# Design review: a nanobody against a PqqD family chaperone

A tyrosine on a β-strand, with methionines nearby, marked the binding site on this target, a PqqD family peptide modification chaperone. All structures and outcomes here were computed rather than measured, so every verdict on binding is a prediction.

Target: MIGRVNMTIALEDKVQRHTELVFAHMGNEVVMMSEDQSDYLGLNGVASRIWEMLEQPLAVDVVCTKLQQEFEVSKEQCEQDVLLFLNEMQQRNLIQVLSS

Starting nanobody: EVQLVESGGGVVQPGGSLRLSCAASGFTFSDYFMSWVRQAPGKGPEWVSSINTEGESILYADSVKGRFTISRDNSKNTLYLQMNSLRPEDTALYYCARDEVIRRPGFYVVKPDHSSQGTLVTVSS

The two are predicted to dock like this:
Amino acid sequence: MIGRVNMTIALEDKVQRHTELVFAHMGNEVVMMSEDQSDYLGLNGVASRIWEMLEQPLAVDVVCTKLQQEFEVSKEQCEQDVLLFLNEMQQRNLIQVLSS
Amino acid sequence: EVQLVESGGGVVQPGGSLRLSCAASGFTFSDYFMSWVRQAPGKGPEWVSSINTEGESILYADSVKGRFTISRDNSKNTLYLQMNSLRPEDTALYYCARDEVIRRPGFYVVKPDHSSQGTLVTVSS
Repeated sequence: MIGRVNMTIALEDKVQRHTELVFAHMGNEVVMMSEDQSDYLGLNGVASRIWEMLEQPLAVDVVCTKLQQEFEVSKEQCEQDVLLFLNEMQQRNLIQVLSS
Repeated sequence: EVQLVESGGGVVQPGGSLRLSCAASGFTFSDYFMSWVRQAPGKGPEWVSSINTEGESILYADSVKGRFTISRDNSKNTLYLQMNSLRPEDTALYYCARDEVIRRPGFYVVKPDHSSQGTLVTVSS
């Protein structure tokens, strides 16, 4: 088996956005330039809300709980979407998983 | 063959205005997002603005919001940037880009796959 897959984030992991990332707000969306400025990554409104929460370390299940207080989404759908989003952000080196 | 040809650059005093145009050929213009990017002397590229296929979704960098207006005319295969209230820090090579949009859960990537050569805008007294 295969070898270059990052570790999958789980609900109990604490995550935080990396420091020193350059990003800007474009209305209600966060936009980030890639390190080599060859492309731009835009976060939708929900993802931008997650990005704001992750200024400080939070467990993923706490992120999901906070989102359910703000948006109409089932627990199962929220957890699936948040985990997919966070794993993609980790693969792009935009967030870190914190050791305790 | 994809071609993007920009025009409208020049020298203007602070507070002045310029309108840039970008003429597209060799592809179905109305199927693509378009962007303006600028590069100041000695600096890396800075994204300025993007517009979706029909002009209904428009994004601006904070540095130009309220002063610049992106638009497109799909019947003429042309992208525009109206630049008002120009400042010396707007001095840069401006180029247009055709963008591929890749959607992922919770985010999207806007990736230029072709760019024009650029037109110089100089804002100085």

Numbering is sequential along each chain and follows no antibody scheme. At the start, the binder's CDR3 loop paired with the target through backbone hydrogen bonds, from Gly106, Tyr108 and Val110 to target Asn44, Gly42 and Tyr40, respectively. Each mutant was made from the best design so far, called the reference.

## 1. Phe33→Tyr + Glu56→Arg

Neither binder residue had a steady target contact. With the reference as the baseline, these swaps left predicted affinity about level. The new side chains also stayed clear of the target, probably explaining the indifference, although binder Trp47 gained contact with target Met33.

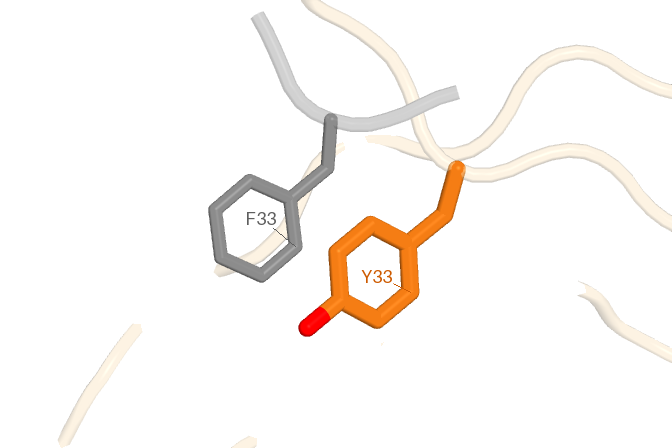
Phe33→Tyr has no target residue near enough to draw; close-ups show old side chains gray, new ones orange and target residues blue. The close-ups each come from a single predicted structure, whose polar contacts are dashed; the description keeps to bonds found in a majority of the models.

## 2. Thr53→Asp + Glu56→Arg

Both CDR2 residues lacked a steady partner on the target. The mutant was predicted to perform on par with the reference. Neither new charge found a partner, and the starting design stayed in place.

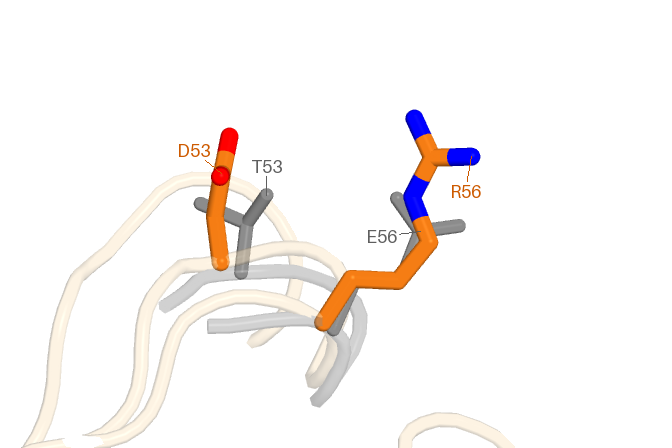
Thr53→Asp + Glu56→Arg, with no target residue close enough to show.

## 3. Leu59→Tyr

Binder Leu59 had rested against target Met26. The swap was classed as affinity-enhancing in the prediction and became the reference. Tyr59 lay against target Val31 and Met33, while binder Trp47 gained packing with Met33 and Gln37 and a backbone hydrogen bond to Gln37. A broad aromatic ring probably suited this hydrophobic strand surface better than leucine.

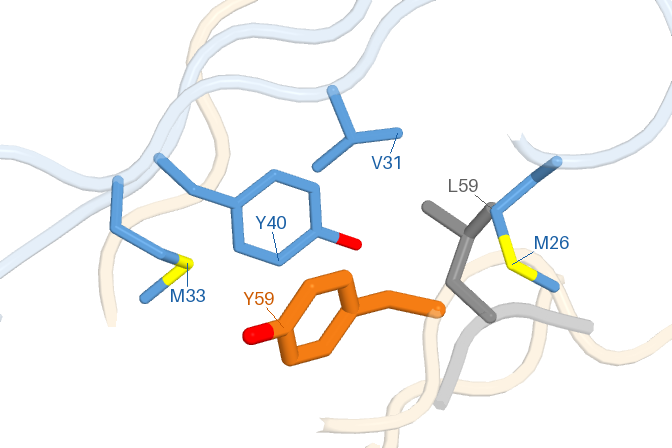
Leu59→Tyr beside target Met26, Val31, Met33 and Tyr40, with the old binder laid onto the new pose.

## 4. Ser50→Gly + Tyr59→Met

Binder Ser50 had touched and hydrogen-bonded to target Tyr40, and Tyr59 had covered target Val31 and Met33. The prediction flagged the pair as probably looser than the reference. Met59 reached target Met26, Val31 and Tyr40, but Gly50 made no steady contact. Losing the hydroxyl, the ring or both could have been responsible.

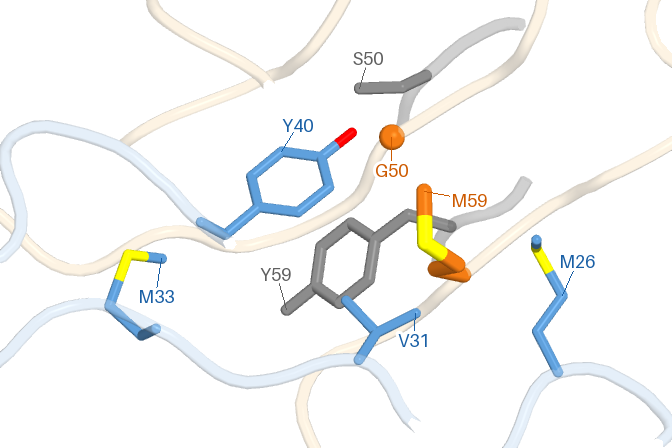
Ser50→Gly + Tyr59→Met near target Met26, Val31, Met33 and Tyr40.

## 5. Tyr59→Val

Only the binder ring over target Val31 and Met33 was replaced. According to the prediction, this made the binder worse at holding the target. Val59 met only target Met26, and binder Trp47 lost its packing against target Gln37. Valine was apparently too short to cover the same surface.

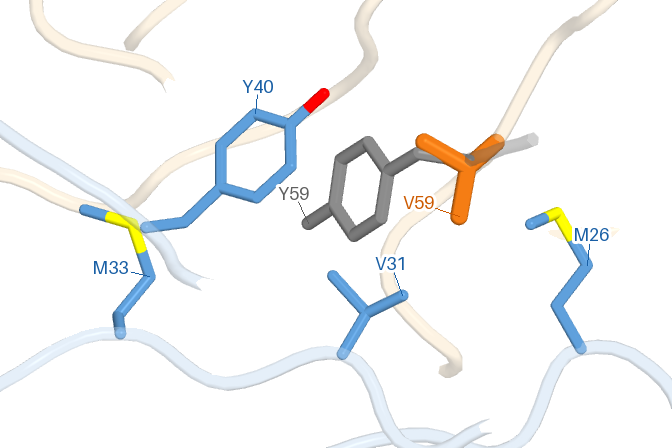
Tyr59→Val with target Met26, Val31, Met33 and Tyr40.

## 6. Ile58→Met + Tyr59→Trp

Binder Ile58 had leaned on target Tyr40, beside Tyr59 on target Val31 and Met33. Relative to the reference, the swaps lowered predicted affinity sharply. The complex could not be modelled reliably, so no contacts could explain the drop or assign it to either swap.

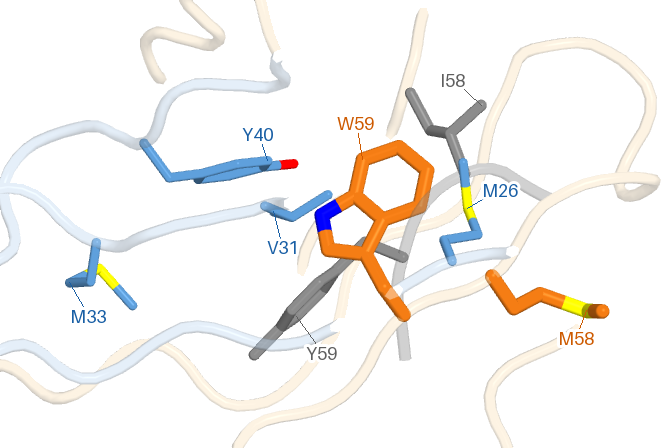
Ile58→Met + Tyr59→Trp with target Met26, Val31, Met33 and Tyr40.

## 7. Tyr59→Leu + Phe107→Trp

Binder Tyr59 had covered target Val31 and Met33, while Phe107 sat among target Leu41, Leu43, Phe85, Glu88, Met89 and Arg92. The mutant was predicted to perform worse than the reference. Leu59 returned to target Met26, binder Trp47 lost its gains from mutant 3, and Trp107 missed Met89 and Arg92. Binder Tyr108 did gain a hydrogen bond to target Glu29. Reverting position 59 could alone explain the decline, leaving Trp107's effect uncertain.

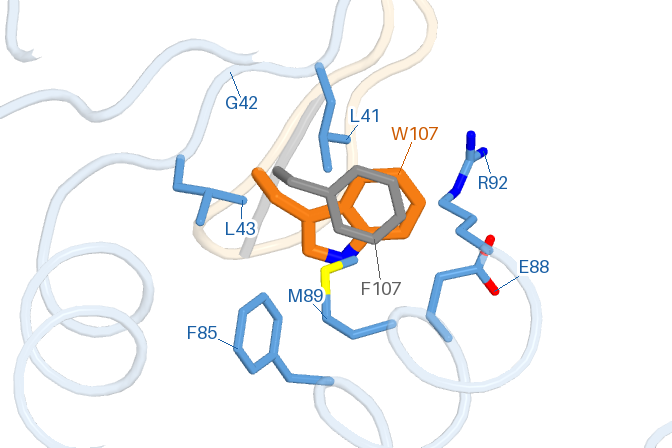
Phe107→Trp among target Leu41, Leu43, Phe85, Glu88, Met89 and Arg92.

## 8. Ser57→Pro + Tyr59→Phe

Binder Ser57 had no steady contact, whereas Tyr59 lay on target Val31 and Met33. The computed classification was affinity-enhancing, and both swaps entered the reference. Phe59 spread across target Met26, Val31, Met33 and Tyr40, and Pro57 grazed Met26. Removing the hydroxyl may have let the ring settle, or proline may have stiffened the adjoining loop; the effects were not separated.

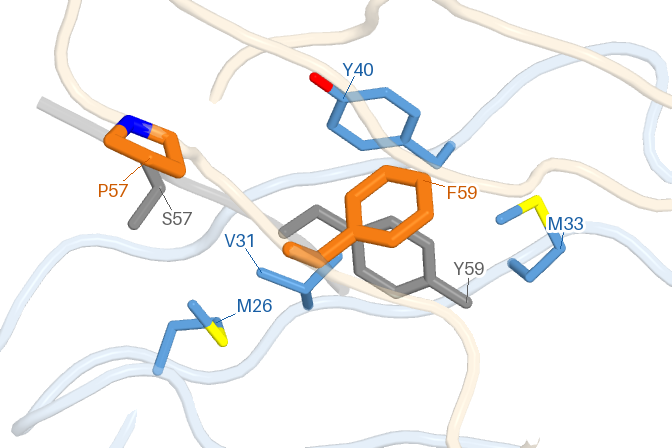
Ser57→Pro + Tyr59→Phe beside target Met26, Val31, Met33 and Tyr40.

## 9. Ile58→Leu + Phe59→Trp

Binder Ile58 had pressed on target Tyr40, and Phe59 had spanned target Met26, Val31, Met33 and Tyr40. The mutant was flagged as probably looser in the prediction. Leu58 made only glancing contacts, Trp59 kept just Val31 and Met33, and binder Trp47 lost its hydrogen bond to target Gln37. Both replacements were hydrophobic, suggesting a problem of shape.

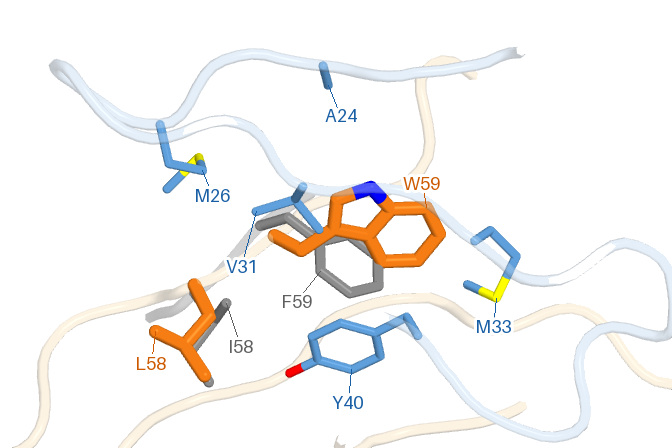
Ile58→Leu + Phe59→Trp near target Ala24, Met26, Val31, Met33 and Tyr40.

## 10. Gly106→Leu + Phe107→Tyr

Binder Gly106 had offered only a backbone hydrogen bond to target Asn44. Phe107 had nestled among target Leu41, Leu43, Phe85, Glu88, Met89 and Arg92. According to the prediction, the pair made the binder better at holding the target, and it became the reference.

Leu106 kept the backbone bond and added packing against the target's helical Val46, Asp81, Val82 and Phe85. Tyr107 traded Met89 and Arg92 for target Leu84 and hydrogen-bonded to Glu88. Nearby, binder Arg104 reached Leu84, while Pro105 met Asp81 and formed a backbone hydrogen bond to Asn44. Filling the space beside glycine and giving the glutamate a donor were both plausible gains, but neither was isolated.

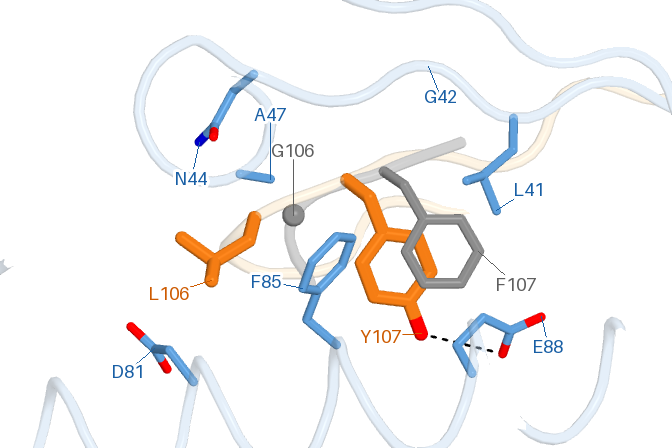
Gly106→Leu + Phe107→Tyr among target Leu41, Asn44, Asp81, Phe85 and Glu88.

## 11. Phe33→Trp

Binder Phe33 had only brushed target Tyr40. The swap kept predicted affinity near the reference baseline and was not retained. Trp33 remained just as peripheral. Binder Trp47 lost its hydrogen bond to target Gln37, and Ile58 its contact with Tyr40, without evident cost.

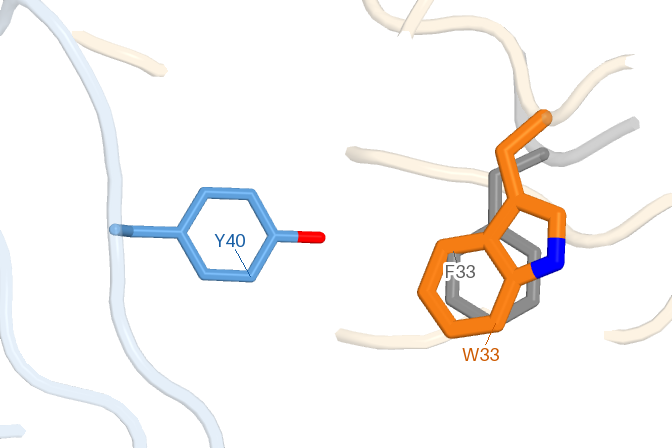
Phe33→Trp beside target Tyr40.

## 12. Ile58→Leu + Phe59→Arg

In the current reference, binder Ile58 touched target Tyr40, and Phe59 touched target Met33 and Tyr40. The mutant was predicted to perform far worse. Leu58 still met Tyr40, but Arg59 found no steady contact. A charged side chain probably suited this hydrophobic patch poorly, though Leu58 may have contributed.

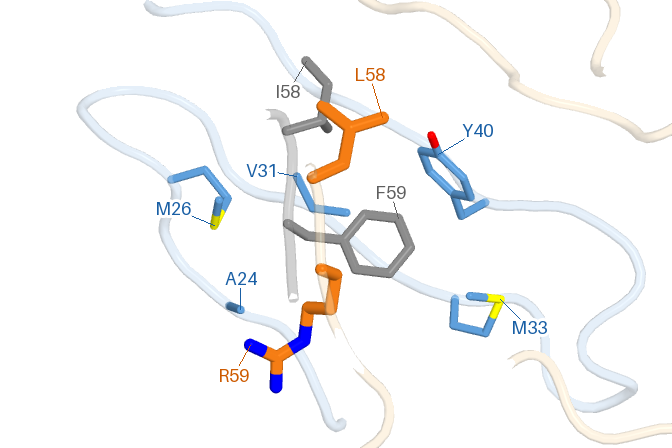
Ile58→Leu + Phe59→Arg near target Ala24, Met26, Val31, Met33 and Tyr40.

## 13. Phe33→Tyr + Ile58→Leu

Binder Phe33 had skimmed target Tyr40, while Ile58 sat against it. The predicted class was affinity-reducing. Tyr33 stayed marginal, and Leu58 only grazed target Met26, Val31 and Tyr40. Since earlier mutants at position 33 had been neutral, losing isoleucine's branching pattern was the likelier cause, though unproven.

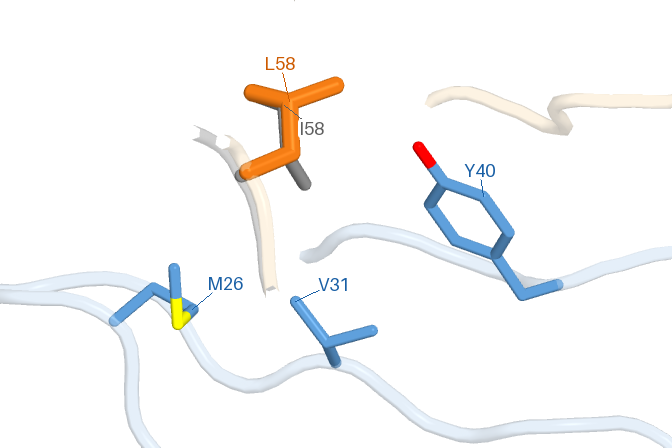
Ile58→Leu with target Met26, Val31 and Tyr40.

## 14. Ile58→Glu + Phe59→Gly

Both binder residues had contacted target Tyr40, with Phe59 also on target Met33. The prediction marked this pair as probably looser than the reference. Glu58 lay against Tyr40 and hydrogen-bonded to it, while Gly59 scarcely reached target Met26. The new bond apparently could not make up for the hydrophobic surface removed.

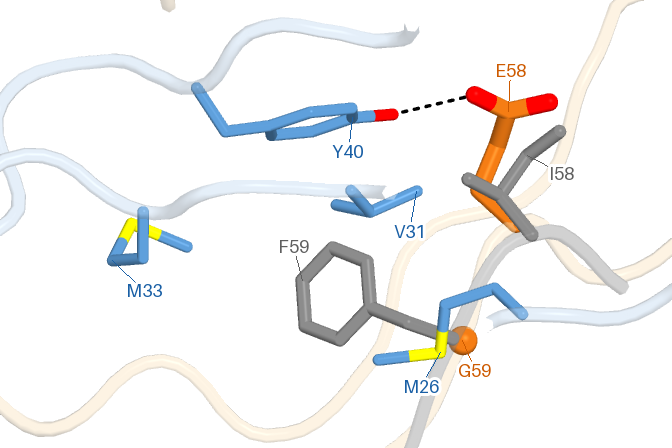
Ile58→Glu + Phe59→Gly beside target Met26, Val31, Met33 and Tyr40.

## 15. Ser50→Trp + Phe59→Gln

Binder Ser50 had hydrogen-bonded to target Tyr40, and Phe59 had covered target Met33 and Tyr40. The swaps were predicted to make the binder far worse at holding the target. Trp50 touched Tyr40 without the bond, Gln59 had no steady partner, and binder Trp47 lost its bond to target Gln37. Crowding at 50 and polarity at 59 could each have hurt.

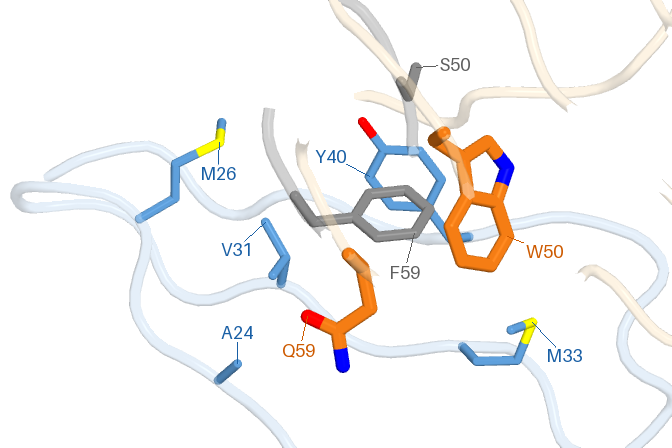
Ser50→Trp + Phe59→Gln near target Ala24, Met26, Val31, Met33 and Tyr40.

## 16. Ser50→Tyr

Here the binder serine bonded to target Tyr40 was changed alone. Against the reference, the swap lowered predicted affinity greatly. Tyr50 touched Tyr40 without a hydrogen bond, binder Ile58 came off that ring, and binder Trp47 lost its bond to target Gln37. The position probably had room only for a small side chain.

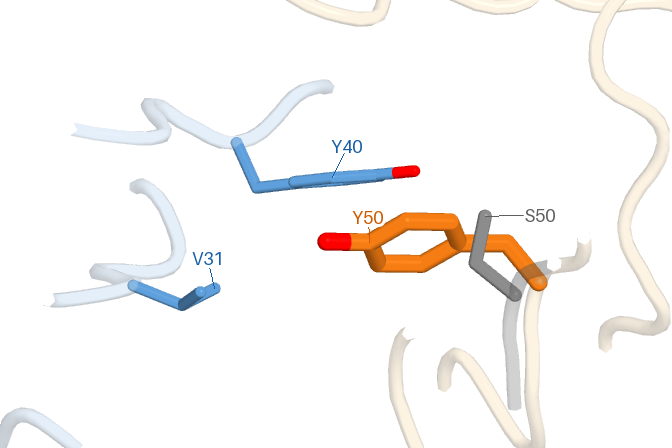
Ser50→Tyr beside target Val31 and Tyr40.

## 17. Ile58→Trp + Phe59→Val

Binder Ile58 and Phe59 had shared target Tyr40, with Phe59 extending to target Met33. In the prediction, the mutant performed far worse than the reference. Trp58 shifted to target Val31, Val59 merely brushed target Met26, and binder Ser50 lost its hydrogen bond to Tyr40. Redistributing the bulk seemed to disrupt the whole fit around that tyrosine.

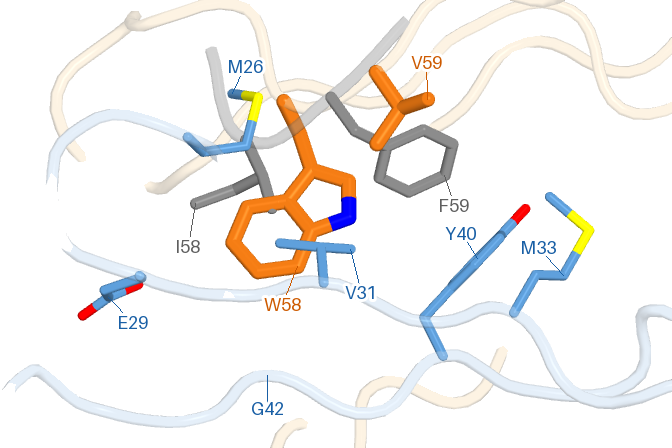
Ile58→Trp + Phe59→Val among target Met26, Glu29, Val31, Met33, Tyr40 and Gly42.

## The final design and what the target wants

Mutant 10 was the overall best, carrying Ser57→Pro + Leu59→Phe + Gly106→Leu + Phe107→Tyr. It was predicted to bind far better than the start, with a confidently modelled interface.

Final nanobody: EVQLVESGGGVVQPGGSLRLSCAASGFTFSDYFMSWVRQAPGKGPEWVSSINTEGEPIFYADSVKGRFTISRDNSKNTLYLQMNSLRPEDTALYYCARDEVIRRPLYYVVKPDHSSQGTLVTVSS

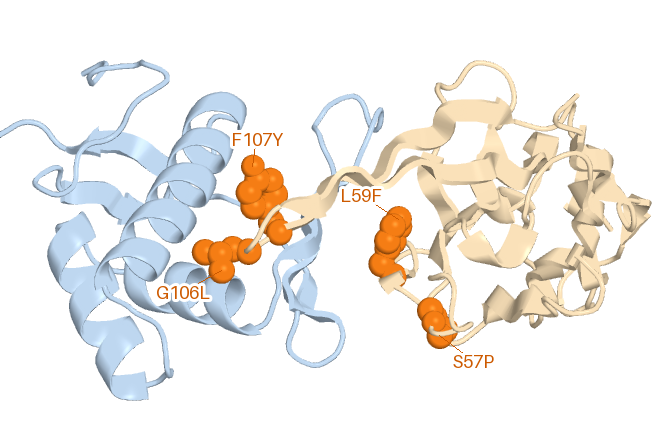
The final complex, with the target pale blue, the binder pale orange and side chains that differ from the start as orange spheres.

The predictions favored a binder that surrounded target Tyr40 with a small hydrogen-bonding serine at 50, a β-branched isoleucine at 58 and a single aromatic ring at 59, best as phenylalanine alongside Pro57. Binder Trp47, never varied, completed that cluster.

In CDR3, they favored hydrophobic Leu106 against the target's helices together with Tyr107, whose ring packed there and whose hydroxyl could serve target Glu88. Backbone bonds from binder positions 106, 108 and 110 to target Asn44, Gly42 and Tyr40 anchored the loop in both the starting and final models.

The swaps tried at binder positions 33, 53 and 56 offered no predicted gain. The predictions argued against bulk at 50 and against leucine or valine at 59. On evidence from paired swaps only, they also disfavored glycine at 50, replacing Ile58, and putting glycine, methionine, glutamine, arginine or tryptophan at 59.